The target is the archaeal DNA-directed RNA polymerase subunit Rpo4.

Target sequence: MIGKRVLSQEPVTLAEVKELTEAREKEGELTYEQTLTMDYCNKFAKLDKKKAEELIAEVEGLEKLSRRHAISLSDLLPSNADEIKLLFSKEHFVLSDEEISKLLDIVGKYKG

Starting nanobody, numbered sequentially rather than by an antibody scheme: EVQLVESGGGLVQAGGSLRLSCVASGIYITFQSNAWYRQPPGNERDWVATIITTSYHSADSVKGRFTVSRDNAKNTLYLQMNSLEPEDTATYYCWDIGIPIWGQGTLVTVSS

Co-folded model of the target and the binder:
């Protein structure tokens, strides 16, 4: 695999990228660019990979939502209904108040 | 094949404004986590501003002056820079969490 070429257009969590850069660091020194990526993920990743995957699995259990939606929720960890509404504002579906409340309950387990 | 191309830089007087563009070719920008970095002459590349899904963050040095936005239809990320200061002089680079390459950047020179 060529590490300088993106082979997938699917999103990944910040937590996953953080873990990948940490694994590469253990194998040897990171390049300058990899160091910038690691610093970025250290600053912005809110969950470790294990917690992110647990959240993703719970979200993927909902009928309207897919992995890419779950990844967005993992990286954002929205605190209120308005943030959830904004996150999904351009989707072909509309979440009910009950669905939004359930998402806040799921996300709330990982905050904090 | 995959490229990030920054444009819109130039010479501007302090207090002025510029809008930088970043176009990806060969792949879609993931729009999960996108950032702008800058590298002042002779210095390290520093984080400037970030969009994580719908959440916006910026470095303290540019807070209130710089805004990141994006246009999915054009596969383009933007940096609106207002109230420019000489200390903003740098080569500006766009970045996407899913694209492990950097472009050539676009030079912004702010004169007093």
């Amino acid at each position: 695999m060529i590490g300088k070429r993106v082979l997938s257009q699917e999103p990944v969590t910040l937590a996953e990228v953080k873990e990948l850069t940490e694994a590469r660091e253990k194998e040897g020194e990171l390049t300058y660019e990899q160091t910038l990526t690691m610093d970025y993920c250290n600053k912005f990743a809110k969950l470790d990979k294990k917690k992110a995957e647990e959240l993703i699995a719970e979200v993927e259990g909902l009928e309207k939502l897919s992995r890419r939606h779950a990844i967005s929720l993992s990286d954002l960890l929205p605190s209120n209904a308005d943030e959830i509404k904004l996150l999904f504002s351009k989707e072909h579906f509309v979440l009910s108040d009950e669905e939004i409340s359930k998402l806040l309950d799921i996300v709330g387990k990982y905050k904090g | 094949e995959v490229q990030l191309v920054e444009s819109g830089g130039g010479l501007v007087q302090a207090g002025g404004s510029l809008r930088l563009s970043c176009v990806a070719s060969g792949i879609y920008i993931t729009f999960q986590s996108n950032a702008w970095y800058r590298q002042p002459p002779g210095n390290e590349r520093d984080w400037v501003a970030t969009i994580i899904t719908t959440s916006y963050h910026s470095a303290d040095s540019v807070k209130g002056r710089f805004t990141v936005s994006r246009d999915n239809a054009k596969n383009t990320l933007y940096l609106q820079m207002n109230s420019l200061e000489p200390e903003d002089t740098a080569t500006y680079y766009c970045w996407d969490i899913g694209i492990p390459i950097w472009g050539q950047g676009t030079l912004v020179t702010v004169s007093s």

Every structure and binding effect described here is predicted by computation, not measured.

## Variant 1

How does I52L+G98N+I99Y compare with the starting design, our first incumbent, in predicted affinity? It falls far short. In CDR3, N98 gains hydrogen bonds to target V12 and D75, and Y99 rests against target P11. But the binder shifts, and CDR2 residue 52 trades target L14, F44 and D75 for L76. Binder E44 also loses its hydrogen bond to target Y32. These losses may outweigh the new bonds.

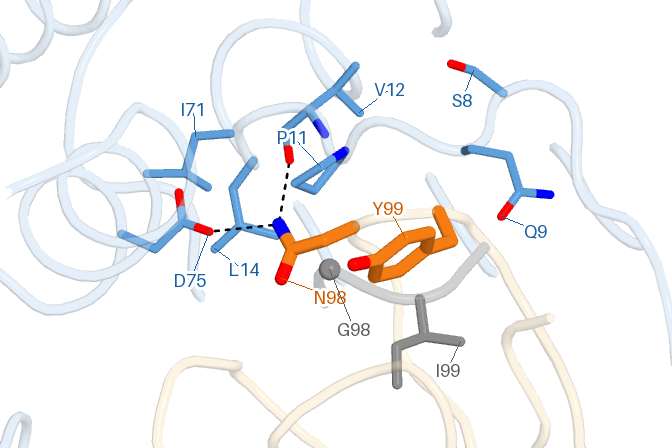
G98N+I99Y near target P11, V12 and D75, with the old binder laid onto the new pose; old side chains are gray, new ones orange and target residues blue. Here and below, any dashes link polar atoms that lie close in one sampled model; only those that persist from model to model count as bonds in the text.

## Variant 2

Is predicted binding up, down or flat after G26Y+T50I+T53F? Sharply down, and no reliable pose emerges. In the incumbent's CDR2, T50 lies against target Y40 and F44, and T53 against target S72, while G26 in CDR1 makes no lasting contact. Larger, hydrophobic replacements may crowd the interface.

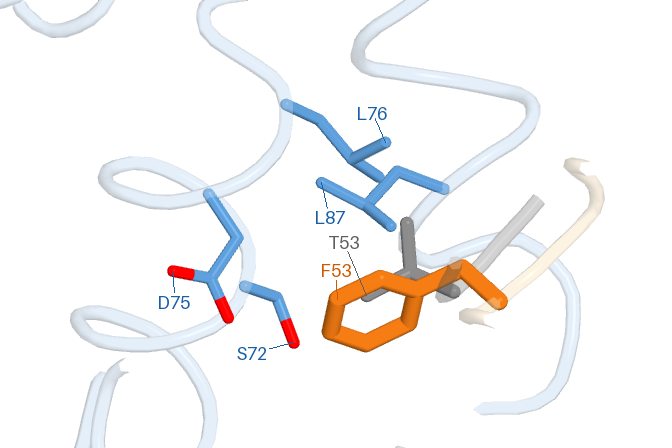
T53F with target S72, D75, L76 and L87.

## Variant 3

Is S33L+I52L+I99A predicted to gain affinity? No, it loses a great deal, and the binder cannot be placed with confidence. Leucine cannot make the hydrogen bond from CDR1's S33 to target Y40, and it reshapes the side chain at binder position 52. Either may matter more than trimming I99, which only grazes target V6.

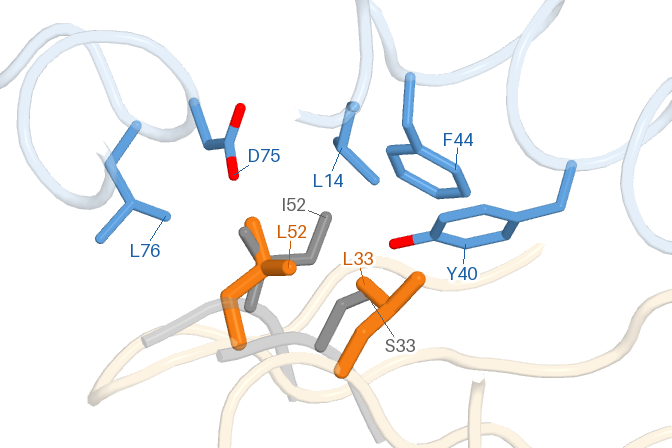
I52L+S33L with target L14, Y40, F44, D75 and L76.

## Variant 4

Does T54S+H57Q favour or disfavour the modelled complex? It disfavours it. In CDR2, S54 swaps packing on target L86 and L87 for a hydrogen bond to the L86 backbone, and Q57 hardly reaches target F44, where histidine rested. Binder I52 also loses its contacts, so the cost plausibly comes from looser CDR2 packing.

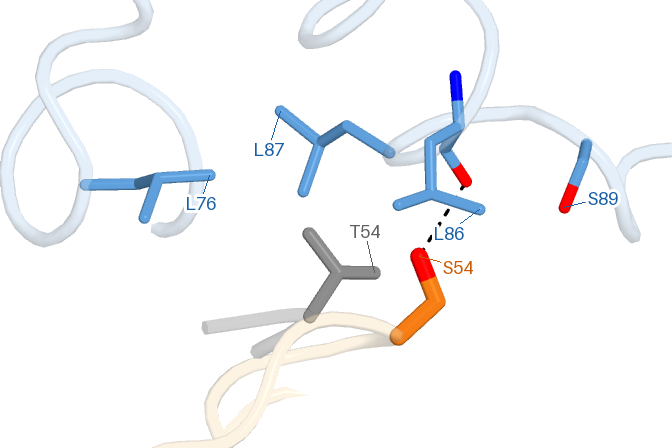
T54S with target L76, L86, L87 and S89.

## Variant 5

Does I27S+T50F+H57W cost us any predicted binding? Yes, a lot, leaving no trustworthy pose. Serine removes the hydrophobic CDR1 side chain that meets target V6 and Q9. Binder positions 50 and 57 both already touch target F44, so two larger rings may compete for space.

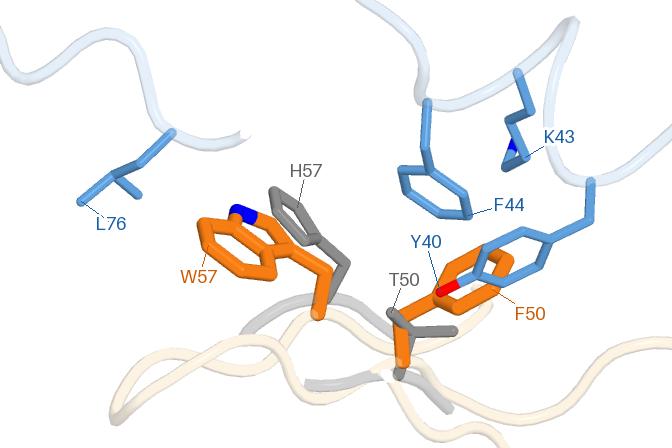
T50F+H57W near target Y40, K43 and F44, with the variant laid onto the earlier pose.

## Variant 6

Is the nanobody predicted to bind better with Q32N+S55M+G98M? No, far worse, with no dependable placement. Binder Q32 lies against target P11, and asparagine has less reach. Binder S55 and G98 only brush target L76 and V6, so the old contacts say little about the methionines.

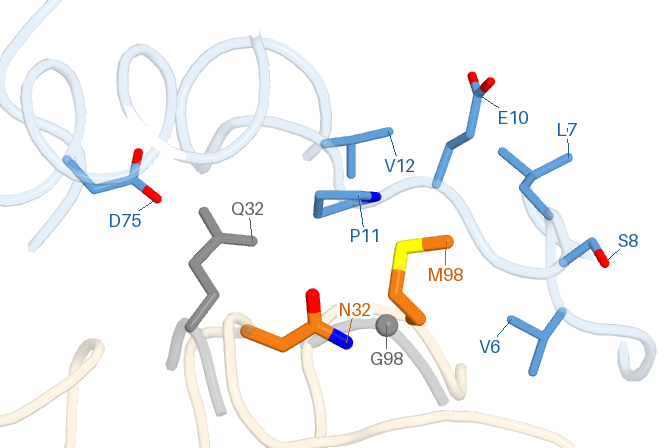
Q32N+G98M with target V6, P11, V12 and D75.

## Variant 7

Where does S33R+S55K stand against the incumbent in predicted affinity? Far below it, without a credible pose. Two small binder serines, beside target Y40 and L76 respectively, become long, positive side chains. Such charges may be hard to accommodate against aromatic and aliphatic neighbours.

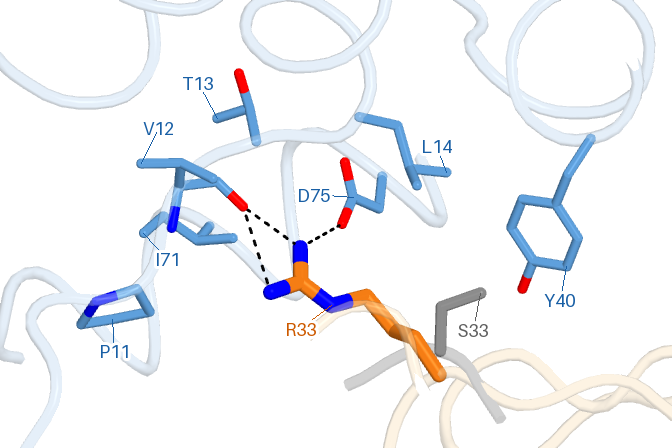
S33R with target L14, Y40 and D75.

## Variant 8

After I52Y+T54I+G98R, does computed binding rise, fall or hold? It falls steeply. Binder R98 reaches target P11 and V12, but Y52 gives up isoleucine's packing and merely skims target Y40, while I54 leaves target L86 and L87. The pose moves, and framework W47 loses target Y40 and K43. CDR2 appears to have come unseated.

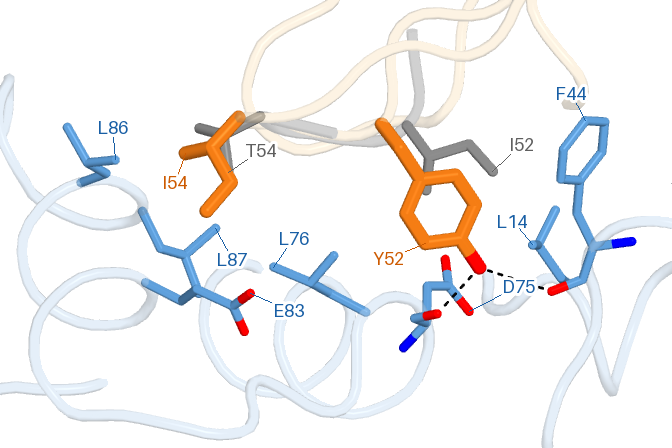
I52Y+T54I with target L14, F44, D75, L86 and L87.

## Variant 9

Does I52Y+P100A raise predicted affinity? No, it lowers it. In a shifted pose, binder Y52 hydrogen-bonds to target Y40 and touches L76, abandoning L14, F44 and D75. Binder A100 lacks proline's contact with target K4, and binder S33 loses its bond to target Y40. New polar contacts apparently fail to repay the disruption.

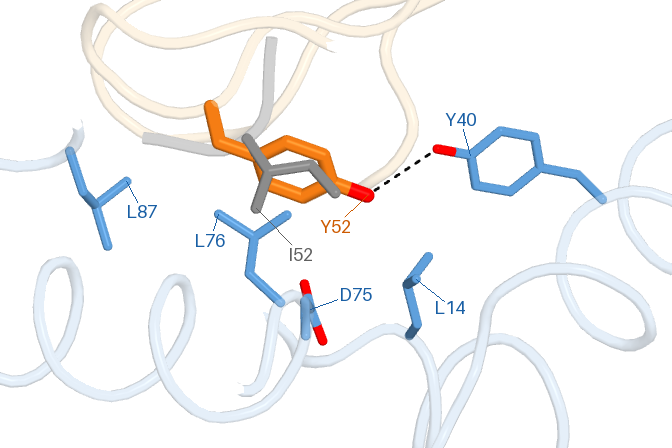
I52Y near target Y40, D75 and L76, with the old binder laid onto the new pose.

## Variant 10

Is complex formation predicted to be helped or hindered by G26S+T50W? Strongly hindered, and the pose is unresolved. Binder G26 has no stable contact to lose, whereas T50 sits against target Y40 and F44. Tryptophan's bulk is the likelier problem, though it is not tested alone.

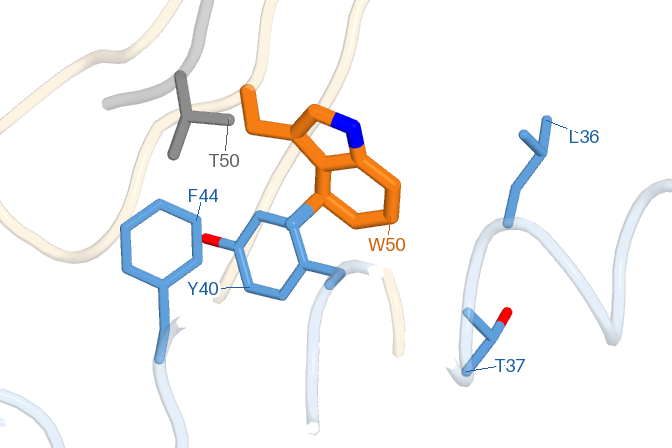
T50W with target L36, T37, Y40 and F44.

## Variant 11

Is there a predicted binding cost to T30G+F31D+I99Y? No, it gains binding and becomes the incumbent. In CDR1, F31 had no lasting contact, but D31 forms a salt bridge with target R68. Binder G30 stays clear of the target, and Y99 just grazes target Q9. Elsewhere, binder R45 pairs with target E33 and binder W95 hydrogen-bonds to target T37, although binder S33 loses its bond to target Y40. Charge pairing is a plausible source of the gain.

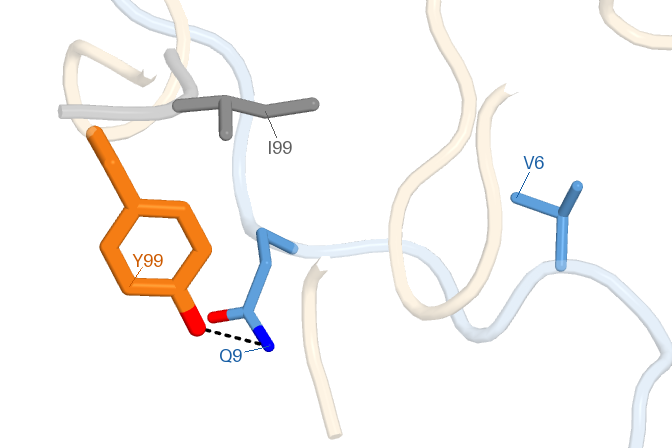
I99Y with target V6 and Q9.

## Variant 12

Does T53G+S55N+P100M make a better predicted binder? Yes, and these mutations are carried forward. Binder S55 scarcely met target L76, whereas N55 packs against L76 and L86 and hydrogen-bonds to the backbone of E83 and L87. Binder G53 gives up target S72, and residue 100 moves from target T37 to V17. The pose shifts, letting binder S33 bond to target D75 but bringing binder D31 near the like-charged target E91. Glycine may give CDR2 room to settle while the asparagine amide anchors it.

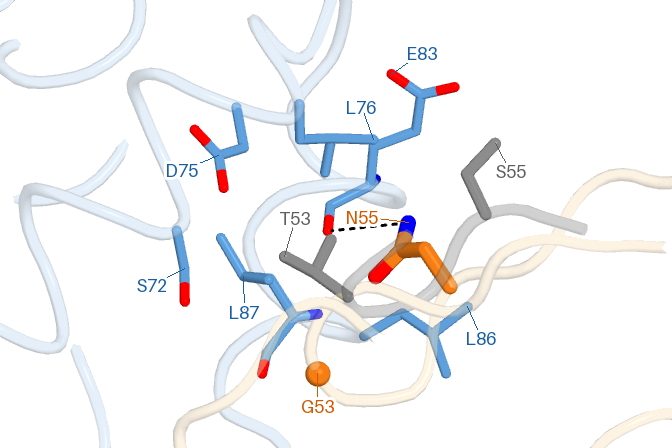
S55N+T53G with target S72, L76, E83, L86 and L87.

## Variant 13

How does T50L+Y99R measure up to the incumbent in predicted affinity? It trails badly. In the incumbent, binder T50 now hydrogen-bonds to target Y40, which leucine cannot do and hardly touches. Binder R99 keeps tyrosine's contacts with target Q9 and P11 but loses R5 and E10. Both losses could contribute.

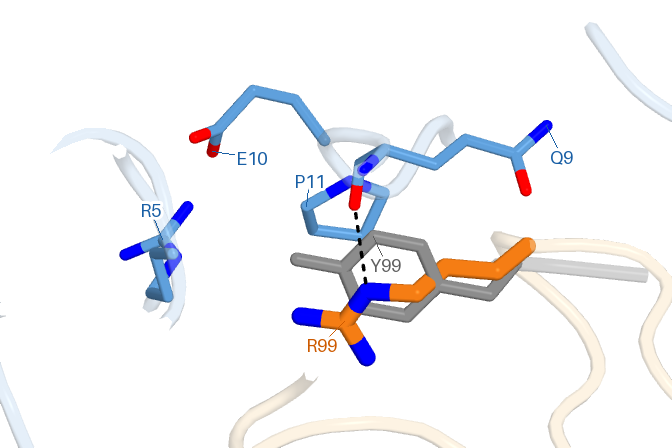
Y99R with target R5, Q9, E10 and P11.

## Variant 14

Up, down or flat: predicted binding after T54D+G98N? Up, giving a new incumbent. Binder D54 retains contact with target L86 and S89 and turns simple packing on K90 into a salt bridge. Binder N98 keeps glycine's backbone bond to target V12, adds hydrogen bonds to that backbone and to D75, and rests on P11. Binder N55 and Y99 each lose a hydrogen bond, but the added polar pairing seems to outweigh that. G98N also appeared in variant 1, so its company evidently matters.

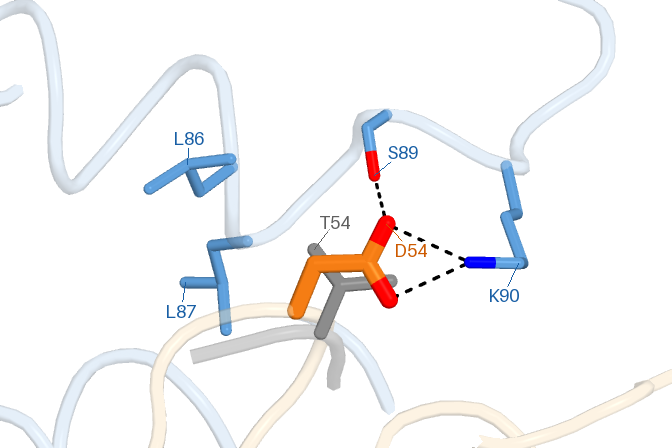
T54D with target L86, L87, S89 and K90.

## Variant 15

Is Q32L+H57Y+W95T a gain in computed affinity? No, it is about level, and the incumbent stays. Binder L32 and Y57 firm up faint contacts, the first with target P11 and R68, the second with F44. However, CDR3's T95 loses tryptophan's packing on target T37 and Y40, and binder S33 loses its bond to target D75. Gains and losses may cancel.

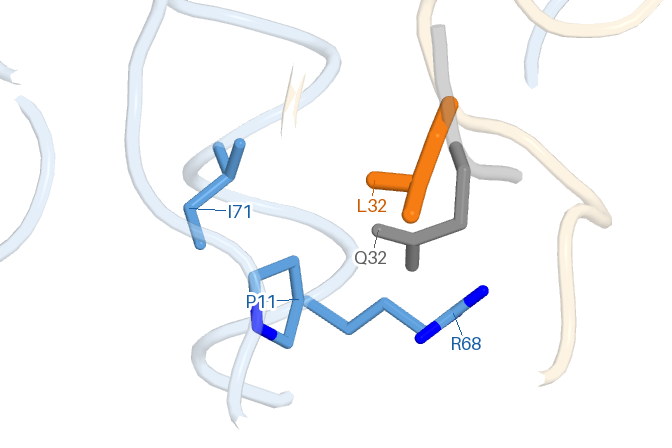
Q32L with target P11, R68 and I71.

## Variant 16

Is the predicted complex favoured or disfavoured by G30P+W95Y? Disfavoured. Binder Y95 touches and hydrogen-bonds to target T37 but no longer covers Y40. Binder residue 30 remains out of contact, though proline could constrain CDR1. The contacts do not settle which mutation is responsible.

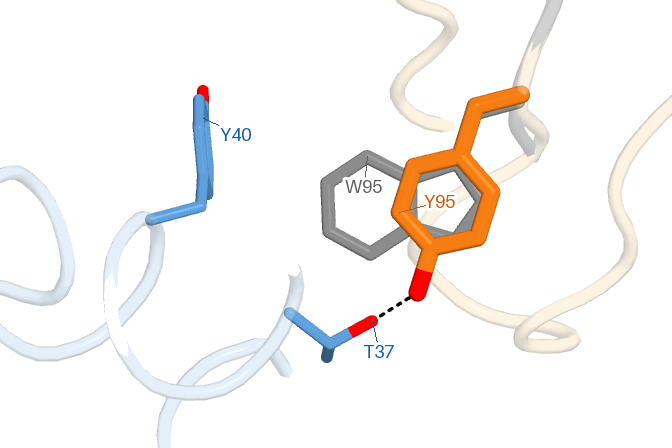
W95Y with target T37 and Y40.

## Variant 17

Does I52V+I97S sacrifice any predicted binding? Yes, heavily, and no convincing pose remains. The incumbent's I52 nestles among target S72, D75, L76 and L87, while its I97 leans on target Y40. Shrinking both probably removes too much hydrophobic packing.

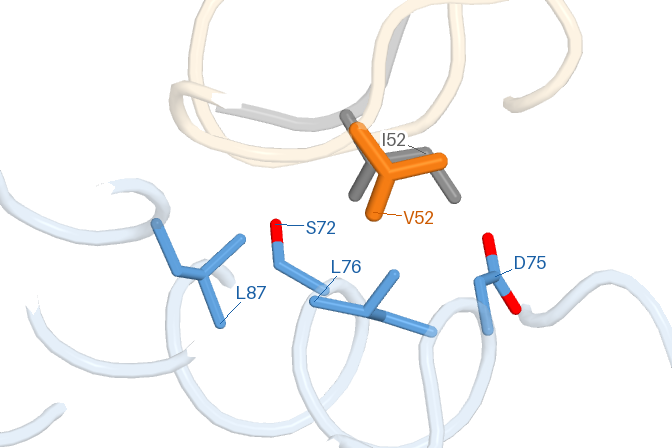
I52V near target S72, D75, L76 and L87, with the variant laid onto the earlier pose.

## Variant 18

Is binding expected to improve with G30A+I97S+N98D? No, it is much worse. Binder A30, like glycine, has no firm contact, and S97 leaves target Y40, only brushing L14 and V17. Binder D98 still touches target P11 but loses the hydrogen bonds to V12 and D75. Aspartate lacks the amide's hydrogen-bond donor and would put a negative charge near target D75, which may compound the lost packing.

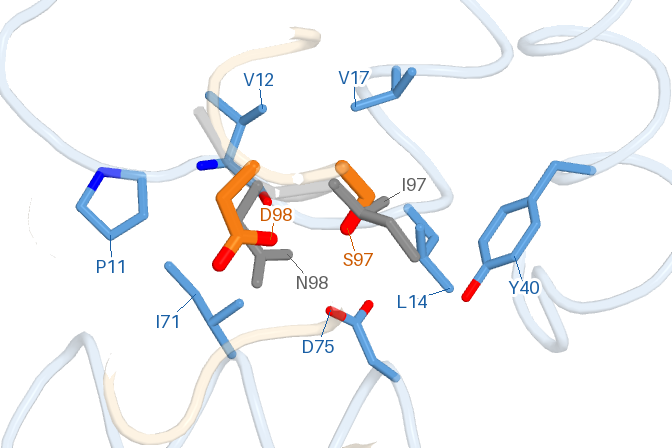
N98D+I97S with target P11, V12, Y40 and D75.

## Variant 19

How does T50I+G53D+I101V fare against the incumbent in predicted affinity? Far worse, with no well-defined pose. Binder I50 lacks the hydroxyl that bonds to target Y40, D53 adds bulk and charge beside target L86 and L87, and V101 shortens a side chain touching target R5. Any of these could contribute.

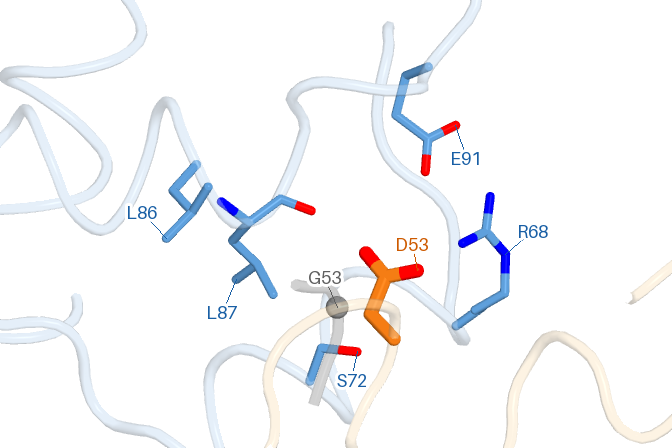
G53D with target R68, L86, L87 and E91.

## The resulting design

The best design is variant 14, which carries T30G+F31D+T53G+T54D+S55N+G98N+I99Y+P100M. It has a confidently modelled interface and is predicted to bind far better than the starting nanobody.

Final sequence: EVQLVESGGGLVQAGGSLRLSCVASGIYIGDQSNAWYRQPPGNERDWVATIIGDNYHSADSVKGRFTVSRDNAKNTLYLQMNSLEPEDTATYYCWDINYMIWGQGTLVTVSS

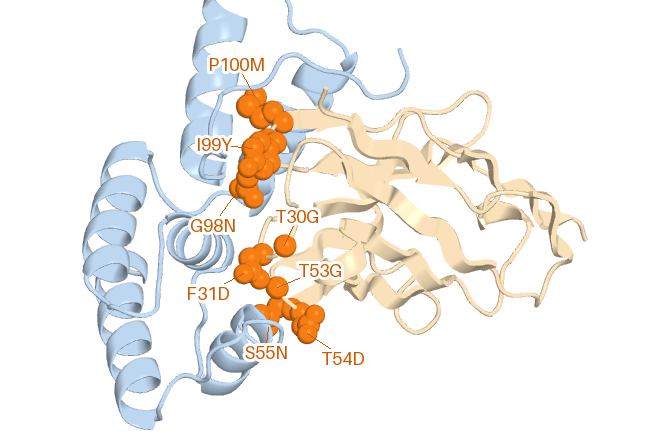
The whole final complex, with the target pale blue, the binder pale orange and side chains that differ from the start as orange spheres.

## What the predictions favour

On the target's helical face, the predictions favour hydrophobic cover for Y40 from binder W47, W95 and I97, with a small hydroxyl side chain at binder position 50. Framework E44, R45 and W102 hold the neighbouring patch of target Y32, E33 and L36. Binder I52 fits among target S72, D75, L76 and L87.

Around this core, they favour matched polar groups. Aspartates at binder positions 31 and 54 pair with target R68 and K90. Asparagines at 55 and 98 bond to the target backbone at E83 and V12, and binder S33 and N98 both bond to target D75. Binder Y99 and M100 add packing on target P11 and V17, and glycine at 53 may leave useful room.

Avoid larger hydrophobic residues at binder position 50, leucine, valine or tyrosine at 52, long side chains at 33, serine at 97 and aspartate at 98. Every variant carrying one of these is predicted to bind worse, though each also carries other mutations, so these preferences are inferred from combinations.